# Designing a nanobody against KaiB

The target is the bacterial circadian clock protein KaiB.

Target sequence: MNHDFVRLRLYVAGDSPNSQQARKNLQAFCEKHLVGCHVLEIVDVLLSLEQALEDGILMTPALVILSASPLRTVIGTLSDPQVVLNALQLAGIER

Starting nanobody, numbered sequentially along the chain: QVQLVESGGGSVQAGGSLRLSCAASGNTDSIDVMGWFRQGPGKEREGVASIAKSDDEPYYTDSVKGRFTISQDNAKNTIYLQMNSLKPEDTAMYFCAGLVLESANSLYSILTLYWGRGTQVTVSS

A model of the two together, with the target as the first chain:
């Protein structure tokens, strides 16, 4: 089975509860569905204001699928893994 | 509501120094990050430096590292930008920005950005 290599970025805001939940959920998602075929970057908007503004982030947590064209963003805690799977499918990324 | 007022801009010869200040008023307890952006002639606005209220680590864009220092005085709700070894390419309108993070619900928070009016810095060769 061939899997596309997936580049992901999660924008978070410090230790806020919804950001911490998204980190946990996304790490679990990647371990279950994207083992060996992903790169995940965490960007804390409290530490890097410019990067969040350049990428147009208005809400956190925000998952950006960098491998998508156009870029696709999923907002929220990512508690339902099907939401992330659907976003990857809509981005044309083969699992 | 948050209001940001910059001061300290002006003209200086290359190699000189300036210190910018940005005072916040209004609902200042809600501000999570303050920082400086600049826009030079014919260029897009770019970030210069920022600092979170928690003060983990200041951020600087590469072109100003070692020359500029951002600092904060939380008792006065004020940040500063010490600009040393100024170059003509530092000429720009400098804007103060403040980021407010507000939890809209348990799923996400909304980022609201407030801007000052800007203060002009002109560096002559």

All structures and outcomes here come from computation, and no affinity has been measured.

1. What happens when the binder's CDR3 takes Leu101 to Arg and Leu107 to Phe? Prediction: computed binding goes down sharply, so the starting design remains the parent sequence. In the parent, Leu101 rests on target Ala13 and residue 107 makes a backbone hydrogen bond with target Thr77. The new design has no reliable placement, so its contacts cannot explain the loss.

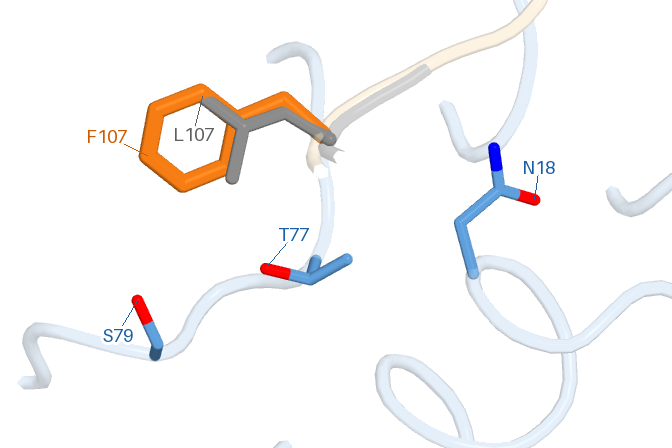
Leu107 to Phe near target Asn18, Thr77 and Ser79, with the old side chain gray, the new one orange and target residues blue. The close-ups each come from a single predicted structure, whose polar contacts are dashed; the text counts only contacts that most of the models share.

2. How does the binder fare with Tyr108 to Arg and Ser109 to Thr in CDR3? Prediction: the pair is predicted to impair binding severely and is dropped. Tyr108 normally lies against target Met59 and Ile75, while Ser109 hydrogen-bonds to target Asn18 and pairs backbones with Thr60. No dependable pose emerges. Added charge or branching may disturb this stretch.

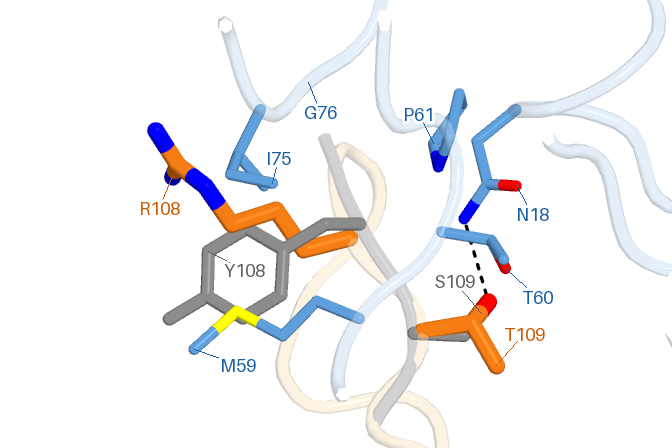
Tyr108 to Arg and Ser109 to Thr near target Asn18, Met59, Thr60 and Ile75.

3. What follows from Leu107 to Asn, Ser109 to Asn, Ile110 to Val and Leu113 to Trp, all in CDR3? Prediction: computed binding goes up, and this becomes the parent sequence. Asn107 keeps the backbone pairing with target Thr77, adds hydrogen bonds to its backbone and side chain, and touches Gly76. Trp113 covers target Ala52 as well as Leu49 and Leu53, and binder Leu101 gains target Leu46. Asn109 keeps serine's bonds, and residue 110 stays peripheral. An amide at the target's loop and a broad ring on its helix plausibly help, though no edit is isolated.

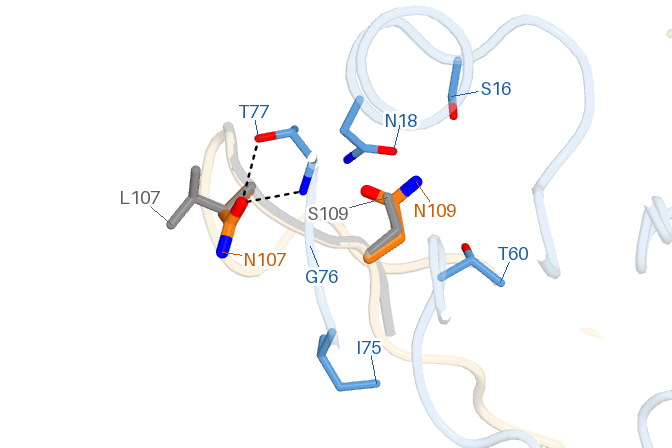
Leu107 to Asn and Ser109 to Asn near target Asn18, Thr60, Gly76 and Thr77.

4. What do Leu101 to Ile and Asn107 to Leu do in CDR3? Prediction: they are predicted to impair binding, and the parent stays. Ile101 still meets target Ala13 and Leu46, but Leu107 only grazes the target, losing asparagine's hold on Gly76 and Thr77. Those missing hydrogen bonds are the likelier cause, despite a new one from binder Asn109 to target Thr60.

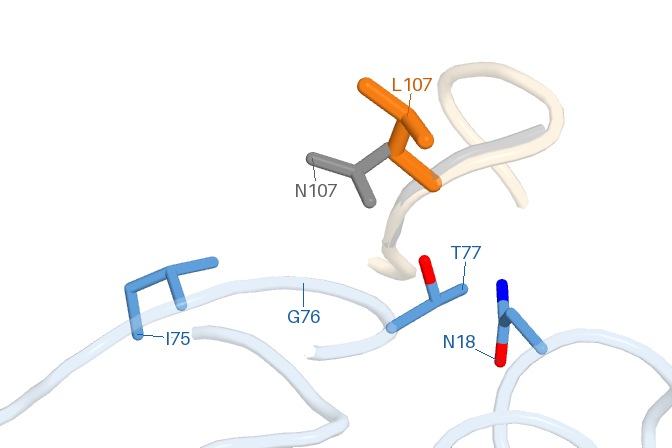
Asn107 to Leu near target Asn18, Gly76 and Thr77.

5. How does Tyr59 to His in CDR2 combine with Leu99 to Tyr, Tyr108 to Arg and Leu111 to Glu in CDR3? Prediction: computed binding goes down steeply, and the edits are discarded. The parent's Tyr59 only brushes target Leu47, but Leu99 contacts target Leu49, and Leu111 nestles among target Val45, Ile57, Leu58, Met59 and Thr60. A charge in that largely nonpolar site could be costly, as could losing the ring at 108. With no trustworthy pose, the cause stays open.

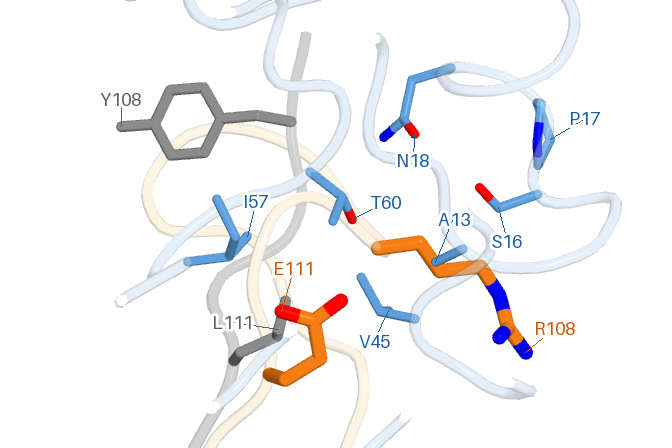
Leu111 to Glu and Tyr108 to Arg, laid onto the parent's pose near target Asn18, Val45, Ile57 and Thr60.

6. What comes of Tyr108 to Pro and Asn109 to Ser in CDR3? Prediction: computed binding goes down, leaving the parent in place. Pro108 still touches target Met59 and Ile75, and Ser109 keeps the bonds to target Asn18 and Thr60. Neighbors gain some contacts, but binder Asn107 loses its backbone pairing with target Thr77, and Leu101 leaves target Leu46. Proline's constrained backbone may reshape the loop.

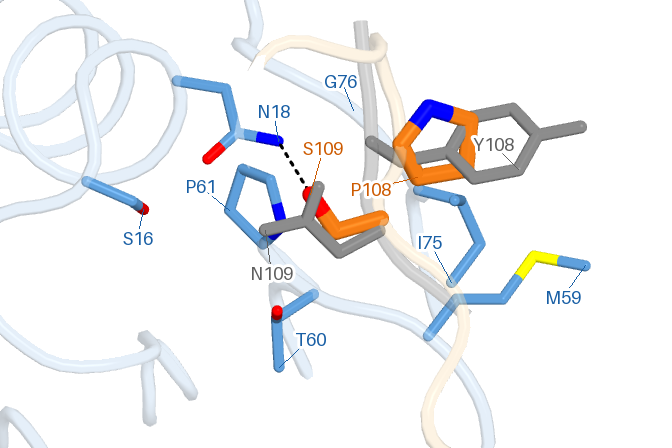
Tyr108 to Pro and Asn109 to Ser near target Asn18, Met59, Thr60 and Ile75.

7. What is the effect of Leu99 to Tyr and Asn105 to Leu in CDR3? Prediction: this design is predicted to impair binding greatly and is set aside. In the parent, Leu99 sits against target Leu49, while Asn105 hardly reaches target Asn18. Tyrosine may be too bulky at 99, but the pose is too uncertain to show it.

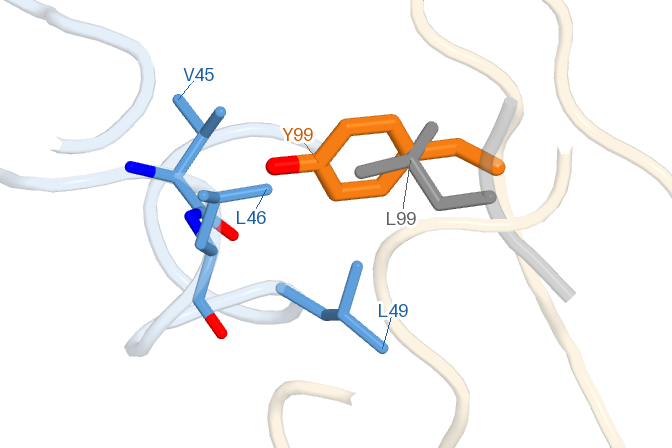
Leu99 to Tyr near target Val45, Leu46 and Leu49.

8. What about Val33 to Leu in CDR1 with Tyr108 to Thr in CDR3? Prediction: a large fall in computed binding leaves the parent unchanged. Val33 ordinarily contacts target Leu46 and Leu49, and Tyr108 covers target Met59 and Ile75. The design finds no convincing pose. Crowding at 33 and lost surface at 108 are both possible reasons.

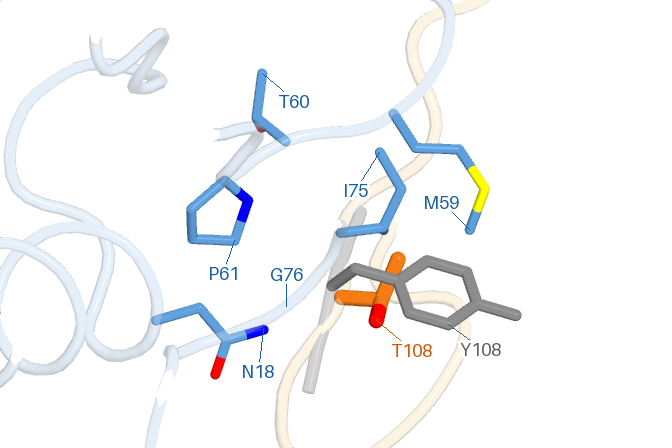
Tyr108 to Thr near target Met59, Ile75 and Gly76.

9. How do Val33 to Trp in CDR1 and Asn109 to Trp in CDR3 turn out? Prediction: computed binding goes down drastically, and neither edit is kept. Large rings replace a compact side chain beside target Leu46 and Leu49 and a hydrogen-bonding partner for target Asn18. Either site may lack room, though no reliable placement is available to confirm this.

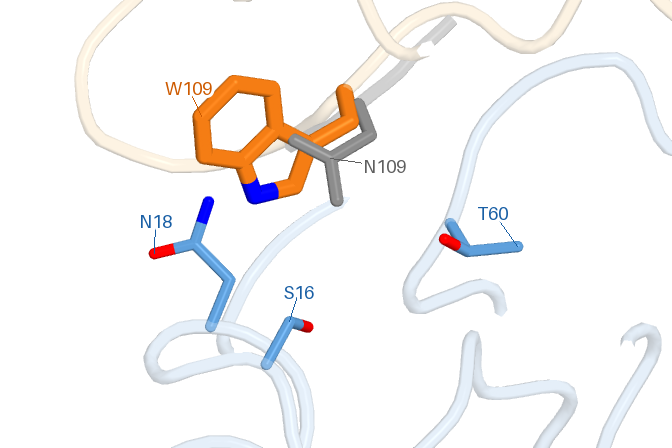
Asn109 to Trp near target Ser16, Asn18 and Thr60.

10. What results from Tyr108 to Arg and Trp113 to Arg in CDR3? Prediction: the arginines are predicted to impair binding, so the parent stands. Arg108 keeps target Ile75 and bonds through its backbone to Asn18, but gives up Met59, as does binder Leu111. Arg113 hydrogen-bonds to the backbone of target Ala52, Leu53 and Ile57, yet of tryptophan's packing partners retains only Leu53. The polar gains apparently fail to repay the lost nonpolar contact.

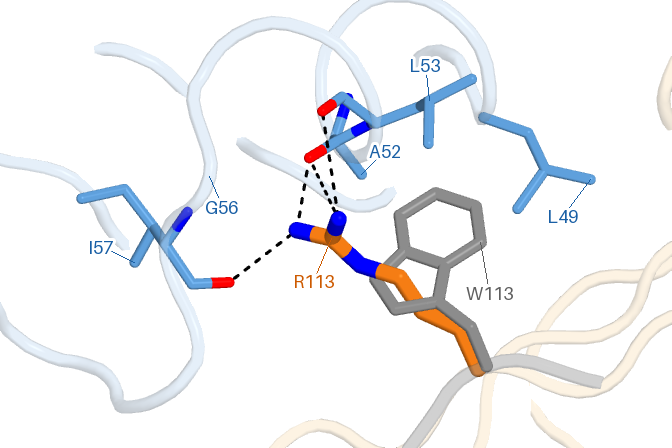
Trp113 to Arg near target Leu49, Ala52, Leu53 and Ile57.

11. What changes with the binder edits Asp32 to Lys in CDR1 and Ala52 to Lys in CDR2? Prediction: they are predicted to improve binding and give the new parent sequence. Residue 32 still only skims target Leu46. Lys52 now lies along target Leu46 and Leu47, where alanine made little contact, although binder Leu101 loses Leu46. Lysine's long hydrocarbon stem may suit these leucines, and the shift in charge could also contribute.

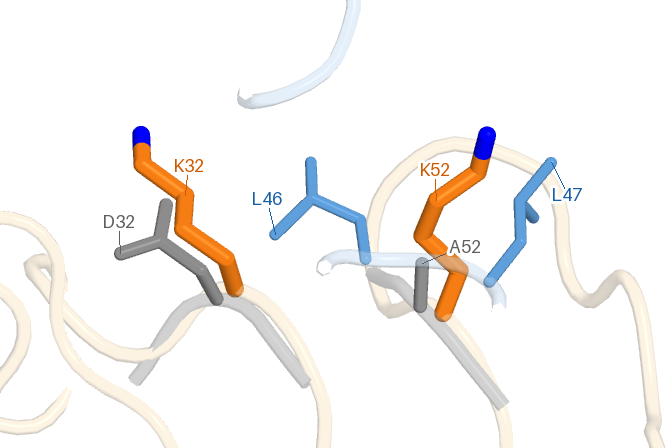
Binder Ala52 to Lys and Asp32 to Lys near target Leu46 and Leu47.

12. Where do Lys32 to Phe in CDR1 and Tyr108 to Ile in CDR3 lead? Prediction: computed binding goes down markedly, and both are rejected. Phe32 gains contact with target Leu46, but binder Lys52 loses target Leu46 and Leu47, perhaps displaced by the ring. Ile108 retains target Met59 and Ile75, and new hydrogen bonds reach target Asn18 and Thr60. The contacts do not readily explain so large a drop.

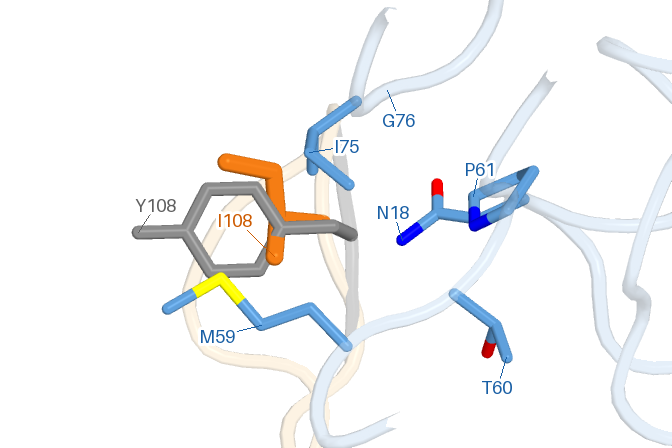
Tyr108 to Ile near target Asn18, Met59 and Ile75.

13. What do Ile31 to Leu and Val33 to Ala bring to CDR1? Prediction: computed binding goes up, making this the parent sequence. Residue 31 has no lasting target contact in either form. Ala33 keeps target Leu46 but releases Leu49. Meanwhile CDR2 engages: Ser50 hydrogen-bonds to the backbone of target Leu47, Glu57 leans on that leucine, and Lys52 forms a salt bridge with target Asp44. A smaller residue at 33 may let CDR2 settle closer, consistent with the losses in designs carrying larger ones.

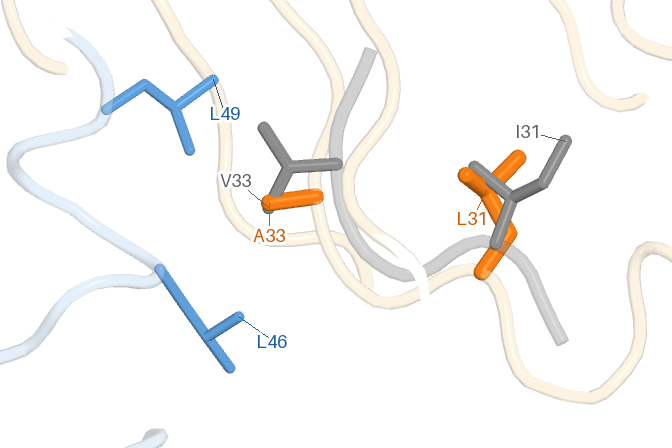
Val33 to Ala and Ile31 to Leu with target Leu46 and Leu49.

14. How does Ser50 to Asn in CDR2 fare alongside Leu99 to Thr, Asn105 to Ser and Tyr108 to Asn in CDR3? Prediction: the set is predicted to impair binding and is not carried forward. Asn50 and Asn108 keep their predecessors' partners, and residue 105 stays marginal. Thr99, however, loses leucine's packing against target Val45 and Leu49, and binder Asn107 loses target Gly76 and its extra hydrogen bonds to Thr77. These losses probably outweigh the packing gained elsewhere.

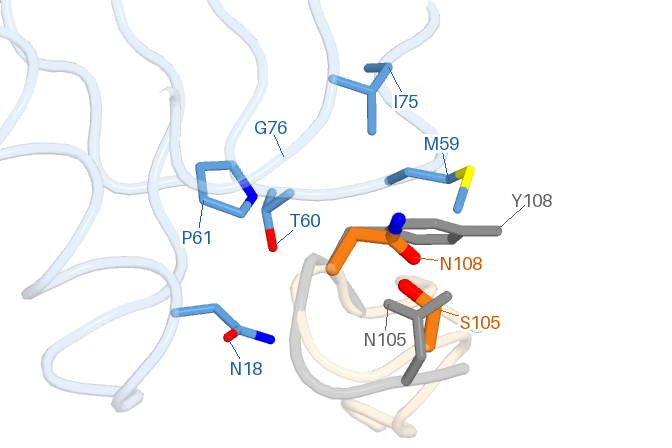
Tyr108 to Asn and Asn105 to Ser near target Asn18, Met59 and Ile75.

15. What happens with Gly35 to Val in CDR1 and Tyr59 to Phe in CDR2? Prediction: computed binding goes down, and the parent is retained. Val35 and binder Ala33 gain contact with target Leu49, but framework Phe37 loses it, and binder Lys32 and Ala33 leave target Leu46. Phe59 lacks tyrosine's contact with target Leu47. Filling the space above glycine may push the target out of position.

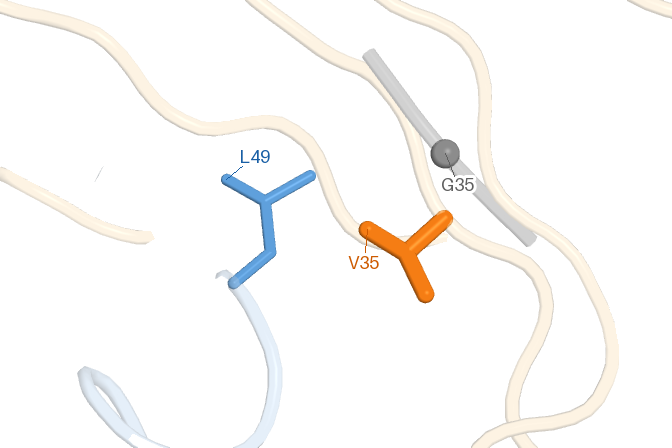
Gly35 to Val beside target Leu49.

16. What is the outcome of Ser50 to Lys and Tyr59 to Arg in CDR2? Prediction: they are predicted to impair binding, so neither is adopted. Lys50 touches target Leu47 and Leu49 but lacks serine's hydrogen bond to the Leu47 backbone. Arg59 keeps contact with target Leu47, while binder Glu57 loses it. Long, charged side chains may fit poorly at these two positions.

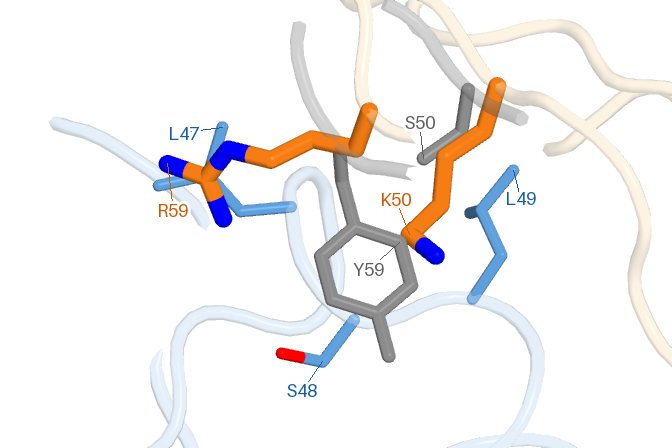
Ser50 to Lys and Tyr59 to Arg near target Leu47, Ser48 and Leu49.

The best overall is design 13, which combines its own edits with those of designs 3 and 11. It is predicted to bind far better than the start, with a confidently modelled interface.

Final sequence: QVQLVESGGGSVQAGGSLRLSCAASGNTDSLKAMGWFRQGPGKEREGVASIKKSDDEPYYTDSVKGRFTISQDNAKNTIYLQMNSLKPEDTAMYFCAGLVLESANSNYNVLTWYWGRGTQVTVSS

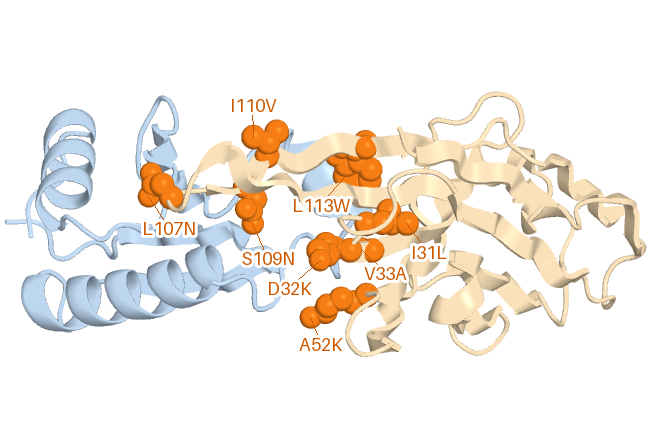
The final complex, with the target pale blue, the binder pale orange and side chains that differ from the start as orange spheres.

What does KaiB want from a binder? The predictions favor nonpolar cover for the target's Leu49 and Leu53 helix, supplied by binder Phe37, Leu99, Trp113 and Trp115. They favor leucine at binder 111, against target Val45 and residues 57 to 60, and tyrosine at 108, over target Met59 and Ile75. Compact polar side chains suit binder 107 and 109, where asparagines bond to target Thr77 and Asn18 while their backbones pair with Thr77 and Thr60. Around target Leu46 and Leu47, the favored binder has small residues at 33, 35 and 50, tyrosine at 59, and a lysine at 52 that reaches target Asp44.

The predictions disfavor added bulk at binder 33, 35, 99 and 109, charge at 108, 111 and 113, and loss of the hydrogen bonds at 50 and 107. Because every design combines edits, these preferences are inferences rather than isolated effects.